Designing a minibinder against a hydrogenase maturation protease

The target is a hydrogenase maturation protease from unclassified Candidatus Altiarchaeales, possibly a single domain of it.

Target sequence: MDINKKILICAIGNKIMSDDGFGQHVLDFLESGEFKNLPGNVEFADFATANFTMANLLEDYDAVIFVDVIKKGDVPGTIHEIEIKREDIREDINMSDLYSFSFHESRLEELIVFARKMNYLPGRVFIIGCEPKVVEPGVDLSPEVEKSAGKVARRVLELVNEKFKR

Starting binder: SIREEIREVLEEIREVVEETEDEELKEDAEEPLDYIEDQLEDAGGDEEKLEPVKPLAEEFLEYVRDLNEKYRSGRSSSRRFRRR

Predicted structure:
Amino acid sequence: MDINKKILICAIGNKIMSDDGFGQHVLDFLESGEFKNLPGNVEFADFATANFTMANLLEDYDAVIFVDVIKKGDVPGTIHEIEIKREDIREDINMSDLYSFSFHESRLEELIVFARKMNYLPGRVFIIGCEPKVVEPGVDLSPEVEKSAGKVARRVLELVNEKFKR
Amino acid sequence: SIREEIREVLEEIREVVEETEDEELKEDAEEPLDYIEDQLEDAGGDEEKLEPVKPLAEEFLEYVRDLNEKYRSGRSSSRRFRRR
């Protein structure tokens, strides 16, 4: 394990809007006793619905894993994973260039664009999540999305241990 | 009326949100409040459309009170950076 590499696991979404709290629920799974053996170079953050003014908070990390709901029109609970390398994003990128990644979360896209332009963006960016079902006031995930929260938590652990071991 | 009952619940939610020192709660509460307000506007005079809205508002109030109480008691940490 490279002790100089820092990894941020960042929840995106509103914890009081049902399935939109998916990211926060995944962080809860990761902080549970089942996942207490996470490497010490991993930190957790909750950026809520994301604001581009938070971009500087990414500066000190070699990688960020954003955990959010991802709407691609598939069955609720379907898991999607997107990897973006900083070198694949031009410094003069605009929002239209980023929409090609097809995750359709404008505030997160705006944060990533701003972070890239200001040179705050980590060299490696992952966006992992699932299709939502219910988005209304509420603190619980729908059954389909809750099942996916556990799976995504395990996938995040795999990424941390596999991609950053060396 | 059910509309008046929902408005009373919203007012209680707004009081907690306005008075709380928990800035994260203030931010998170905006979207659910807007959602309920939109439901009130969309229903017009059709009170049947508001029947599912009342329990949502009541559950939201209970949650907001619980979060604020946890914050005031010192049991809630900043969630922005949660690693501890």
């Amino acid at each position: 394990m490279d002790i100089n590499k820092k990894i941020l696991i960042c929840a995106i979404g509103n914890k009081i809007m049902s399935d939109d709290g998916f990211g926060q629920h995944v962080l809860d799974f990761l902080e549970s006793g089942e996942f207490k053996n996470l490497p010490g170079n991993v930190e957790f953050a909750d950026f809520a619905t994301a604001n581009f003014t938070m971009a500087n908070l990414l500066e000190d990390y070699d990688a960020v894993i954003f955990v959010d709901v991802i709407k691609k029109g598939d069955v609720p609970g379907t898991i999607h994973e997107i990897e973006i390398k900083r070198e694949d994003i031009r410094e003069d990128i605009n929002m239209s260039d980023l929409y090609s990644f097809s995750f359709h979360e404008s505030r997160l896209e705006e944060l990533i664009v701003f972070a890239r332009k200001m040179n705050y963006l980590p060299g490696r960016v992952f966006i992992i999540g699932c299709e939502p079902k219910v988005v209304e006031p509420g603190v619980d995930l729908s059954p389909e999305v809750e099942k996916s929260a556990g799976k995504v938590a395990r996938r995040v652990l795999e990424l941390v241990n596999e991609k950053f071991k060396r | 009326s059910i509309r008046e009952e929902i408005r009373e619940v919203l007012e209680e939610i707004r009081e907690v949100v306005e008075e709380t020192e928990d800035e994260e709660l203030k931010e998170d509460a905006e979207e659910p409040l807007d959602y309920i307000e939109d439901q009130l506007e969309d229903a017009g005079g059709d009170e049947e459309k508001l029947e599912p809205v009342k329990p949502l508002a009541e559950e939201f109030l209970e949650y907001v009170r619980d979060l604020n109480e946890k914050y005031r008691s010192g049991r809630s940490s900043s969630r922005r950076f949660r690693r501890r």

All structures and binding effects here are predicted by computation, and none has been measured in a laboratory.

1. We begin with F60->Y + L67->P + R82->I. In binder helix 3, F60 rests against target I16, while L67 makes no lasting contact. R82, in the binder's tail, packs on target L27, forms salt bridges with target D28 and E31, and shares a backbone hydrogen bond with target F44. Affinity is expected to stay about the same, so the starting binder remains the current lead. Y60 keeps the old contact, P67 makes none, and I82 meets target L8 and A45 in a shifted pose. Binder R79 now pairs with target D28, which may compensate for the missing arginine.

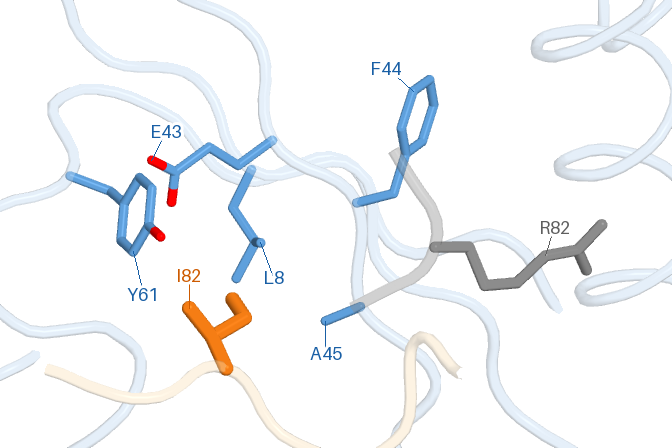
R82->I near target L8, F44 and A45, with the old binder laid onto the new pose, the old side chain gray, the new one orange and target residues blue. Throughout, dashed lines are the polar contacts of just the one model drawn; the description keeps to bonds found in a majority of the models.

2. Next comes P32->W + R82->P. P32, in binder helix 2, nestles against target I16, M17 and P137, and R82 ties the tail to the target's F44 strand. The result is a large predicted loss. No reliable pose emerges, so the reasons are guesses: tryptophan may be too bulky for proline's niche, and proline cannot donate a backbone hydrogen bond.

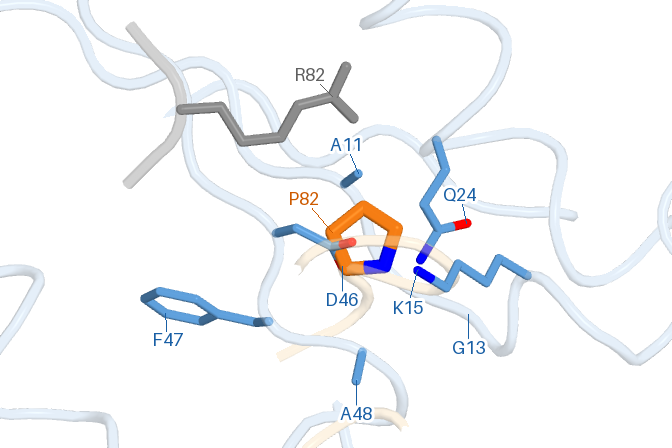
R82->P laid onto the earlier pose, with target K15, Q24 and D46.

3. Now consider Y35->N + R79->V + R82->K. Y35 of binder helix 2 covers target M17, E136 and P137. Tail residue R79 pairs its backbone with target D46, and R82 bridges to target D28 and E31. The calculation strongly disfavors this candidate and cannot place it with confidence. Losing a broad aromatic surface along with both arginines may be too much at once.

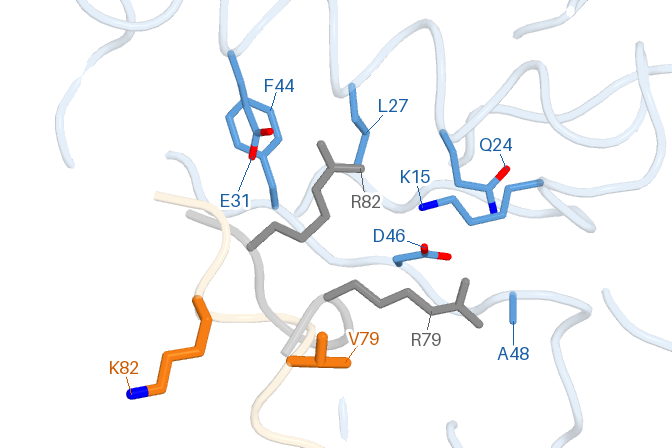
R82->K and R79->V, with target L27, E31, F44 and D46.

4. This candidate carries L40->F + L56->M + E59->R. Only L56, in binder helix 3, has a steady contact, with target E136; L40 in helix 2 and E59 in helix 3 have none. The combination is expected to enhance affinity and becomes the current lead. M56 reaches target P137 as well as E136, suggesting that flexible methionine fits this loop better. F40 and R59 stay clear of the target but could act indirectly, so we cannot assign the credit.

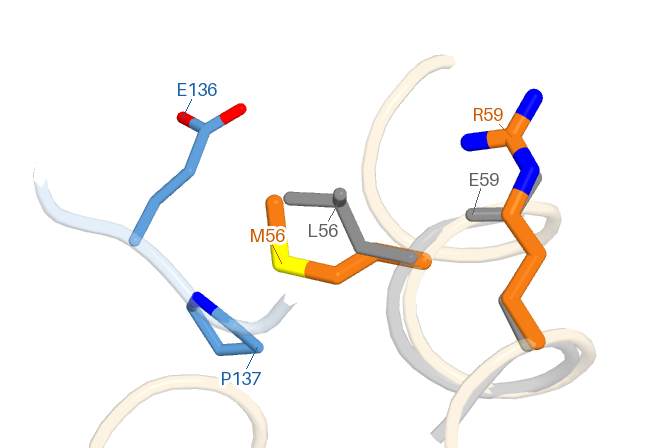
L56->M and E59->R beside target E136 and P137.

5. We turn to E31->L + R80->D. Binder E31, in helix 2, hydrogen-bonds to target N14 and packs on M17, although it lies near the similarly charged target D20. Binder R80 pairs its backbone with target D46. Together the substitutions are expected to hurt badly, and the pose becomes uncertain. Leucine's side chain cannot hydrogen-bond, and an aspartate near target D46 could be repelled.

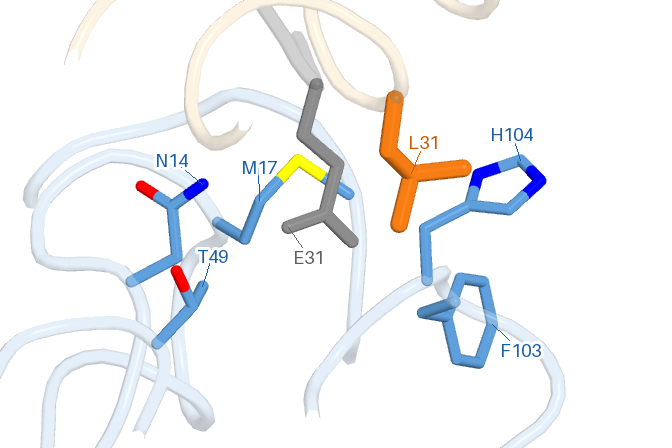
E31->L with target N14, M17 and T49.

6. Here we have P32->W + R82->Y. Binder P32 still sits against target I16, M17 and P137, while R82 engages target L27, D28, E31 and F44. We get a large predicted loss, with no trustworthy pose. Tryptophan is shared with candidate 2, which makes crowding at binder position 32 plausible, but both candidates also replace R82.

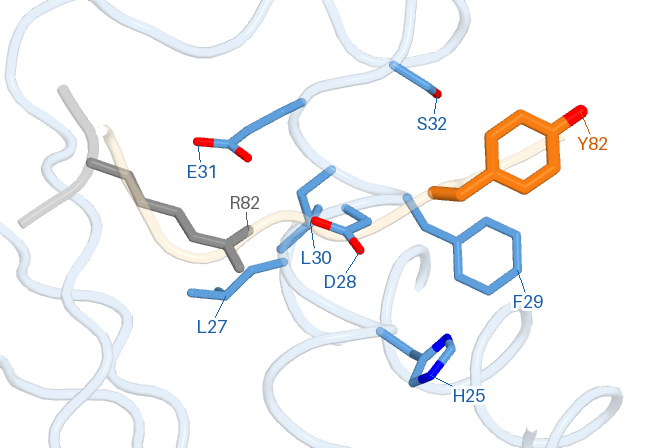
R82->Y laid onto the earlier pose, with target L27, D28 and E31.

7. The next pair is D28->Y + R82->E. The binder's D28, in helix 2, makes a backbone hydrogen bond to target N14 and packs on I16; its R82 pairs with the target's D28 and E31. This is expected to reduce affinity. In a shifted pose, Y28 keeps the old contacts and adds hydrogen bonds to target Q24 and D46, but E82 merely brushes target L57. Binder E24 also moves near target D46. Repulsion between acidic groups may outweigh what tyrosine adds.

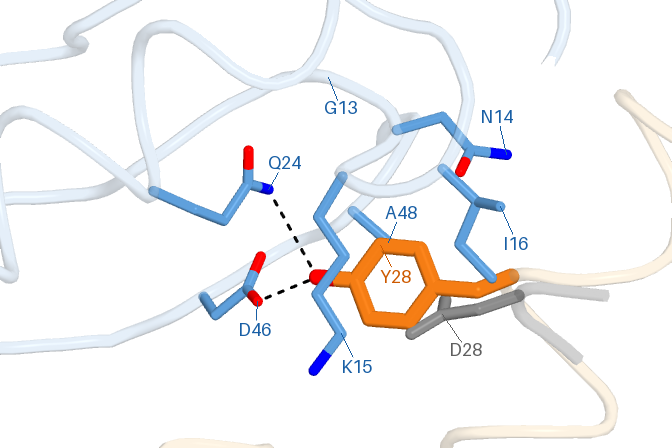
D28->Y among target N14, I16, Q24 and D46.

8. Now we try Y63->I + F81->Y. Y63 of binder helix 3 leans on target I16 and V139, and F81 in the tail contacts target A45, F47 and L57. The calculation favors the pair, giving us a new current lead. The pose shifts, with I63 against target G138 and V139 and Y81 against target M54 and L57. Binder R79 gains salt bridges to target D28 and E31, while R82 loses its bridge to target D28 and R80 its backbone bond to target D46. The benefit may lie in this overall reseating, and neither substitution can claim it alone.

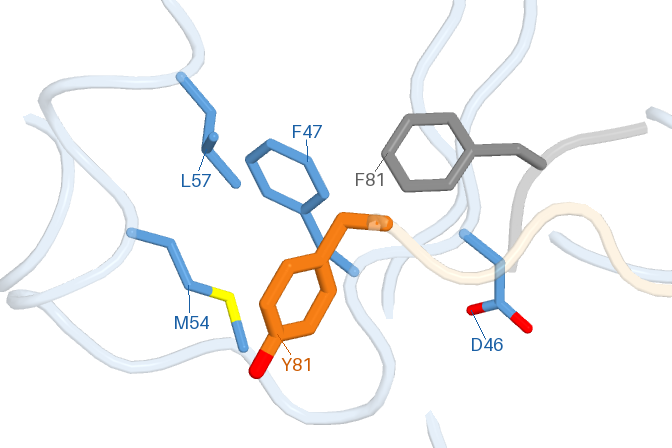
F81->Y near target F47, M54 and L57, with the old binder laid onto the new pose.

9. Take P32->Q + F60->Y. Both binder residues pack on target I16 and P137, and P32 also touches M17. Affinity is expected to fall sharply, and no dependable pose is found. Since Y60 was tolerated in candidate 1, albeit in another background, suspicion falls on putting a longer, polar glutamine into this nonpolar niche.

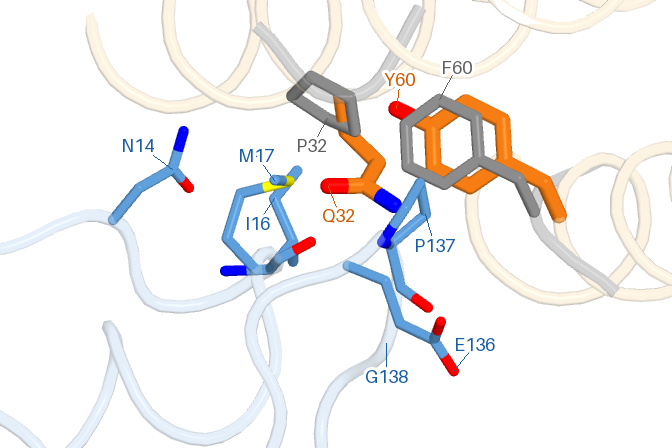
P32->Q and F60->Y laid onto the earlier pose, with target I16, M17 and P137.

10. We move to P32->N + R80->K. Binder P32 occupies that same niche, while R80 now packs on target D46 and A48 and forms a salt bridge with D46. The candidate is heavily disfavored by the calculation, which leaves its placement unresolved. Asparagine is fairly small, so bulk alone is an unlikely explanation. Proline's nonpolar ring may matter, though the lysine could also be responsible.

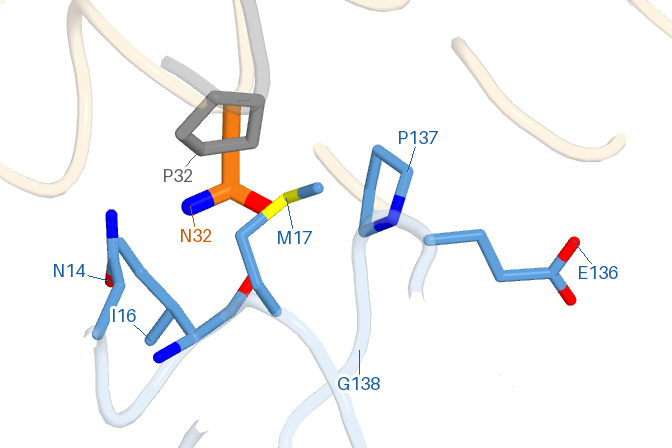
P32->N laid onto the earlier pose, with target I16, M17 and P137.

11. All of E24->S + L25->E + E31->P lie in binder helix 2. E24 and L25 only graze target K15 and I16, respectively, whereas E31 hydrogen-bonds to target N14 and packs on M17. A large predicted loss follows. S24 has no stable contact, E25 gains a salt bridge to target K15, and P31 scarcely reaches target N14 and M17. As in candidate 5, the hydrogen bond may be missed, and proline could also distort the helix.

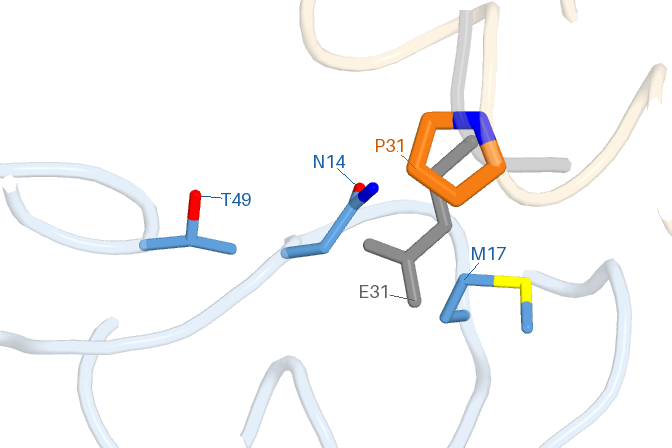
E31->P with target N14, M17 and T49.

12. In the tail, we test R79->H + Y81->L. Binder R79 bridges to target D28 and E31 and pairs its backbone with target D46, while Y81 packs on target M54 and L57. The predicted effect is roughly neutral, and we keep the current lead. H79 lets go of the target, L81 only skims target F44 and A45, and binder R80 moves onto target M54 as the pose shifts. The tail seems able to rearrange, though the contacts do not fully explain why this costs so little.

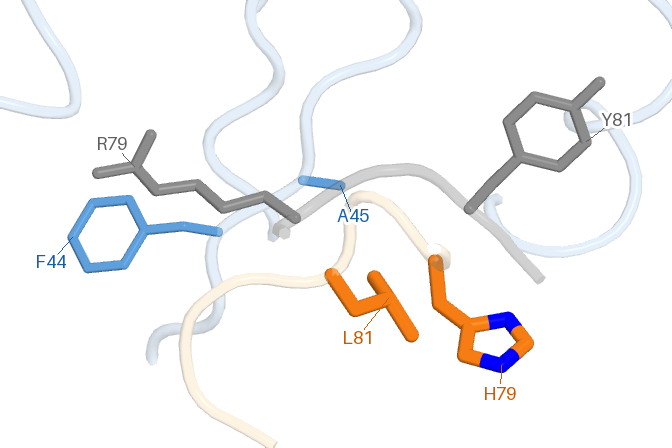
R79->H and Y81->L near target F44 and A45, with the old binder laid onto the new pose.

13. Consider I63->F + R80->K. Binder I63 sits against target G138 and V139, and R80 has its salt bridge to target D46. These substitutions are expected to reduce affinity greatly. F63 contacts target I16 and V139, as the original tyrosine did. K80 hardly touches target F44 and A45, and binder R79 loses its backbone bond to target D46. The ring may undo the fit gained in candidate 8, or lysine may unsettle the tail.

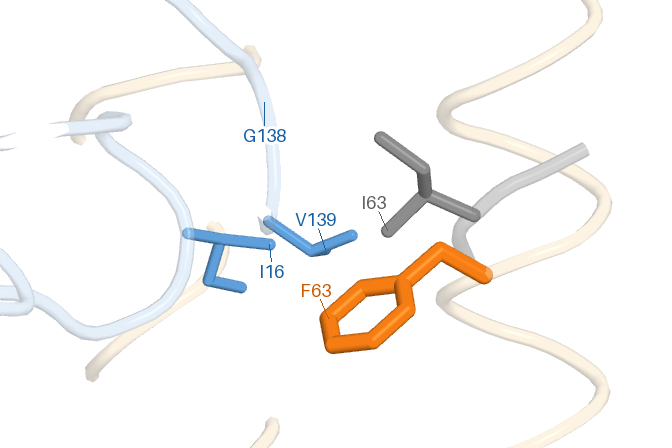
I63->F with target I16, G138 and V139.

14. Next is R80->Q + R84->K. Binder R80 lies on target D46 and A48, while the terminal R84 has no persistent partner. Little change in affinity is expected, so the current lead stays. The pose shifts: Q80 makes only glancing contacts, and binder R79 loses its salt bridges. In exchange, K84 bridges to target E43 and binder R83 pairs its backbone with target F44. Apparently position 80 need not be positive if the tail finds other anchors.

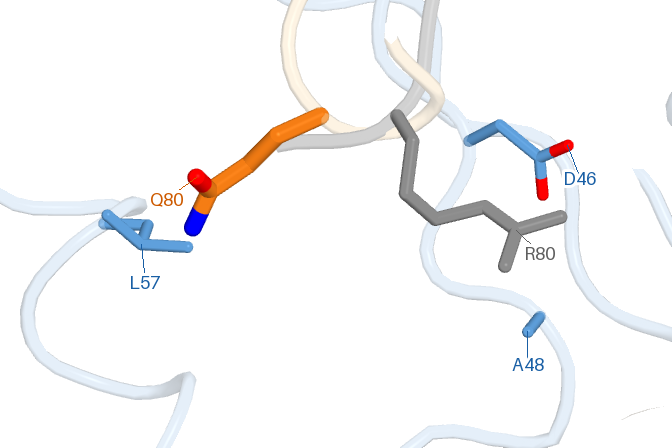
R80->Q with target D46, A48 and L57.

15. We come to D34->N + Y35->I, in binder helix 2. D34 has no regular contact, and Y35 lies across target E136 and P137. The pair is expected to hurt. N34 stays off the target, while I35 touches target M17 and P137 but no longer E136. A branched side chain probably covers this loop less well than a flat ring, although N34 could contribute indirectly.

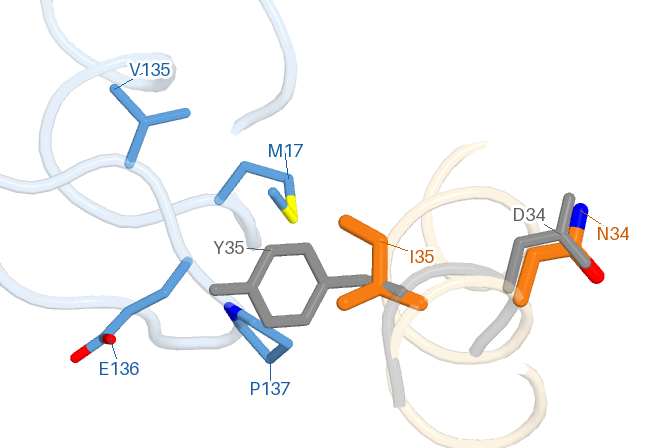
Y35->I and D34->N, with target M17, E136 and P137.

The best design overall is candidate 8, carrying L40->F + L56->M + E59->R + Y63->I + F81->Y. It has a confidently modelled interface and a large predicted gain over the start.

Final binder: SIREEIREVLEEIREVVEETEDEELKEDAEEPLDYIEDQFEDAGGDEEKLEPVKPMAERFLEIVRDLNEKYRSGRSSSRRYRRR

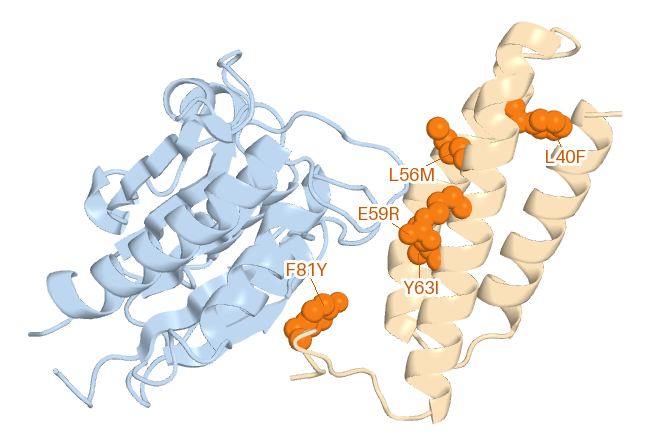
The whole final complex, with the target pale blue, the binder pale orange and the side chains that differ from the start as orange spheres.

So what does this target want? The predictions favor a close, largely nonpolar fit against its N14–M17 and E136–V139 loops. In binder helix 2, that means compact P32, aromatic Y35 and aliphatic I36, with the D28 backbone and E31 side chain hydrogen-bonding to target N14. In helix 3, they favor flexible M56, aromatic F60 and branched I63.

The binder's tail has more freedom. Its preferred arrangement sets R79 against target D28 and E31, R80 against target D46, and Y81 on target M54 and L57, but other arrangements are predicted to do about as well.

The calculations argue against replacing binder P32, E31 or Y35, placing acids at tail positions 80 or 82, or using lysine at 80. Because every candidate combines substitutions, each of these position-specific preferences remains an inference.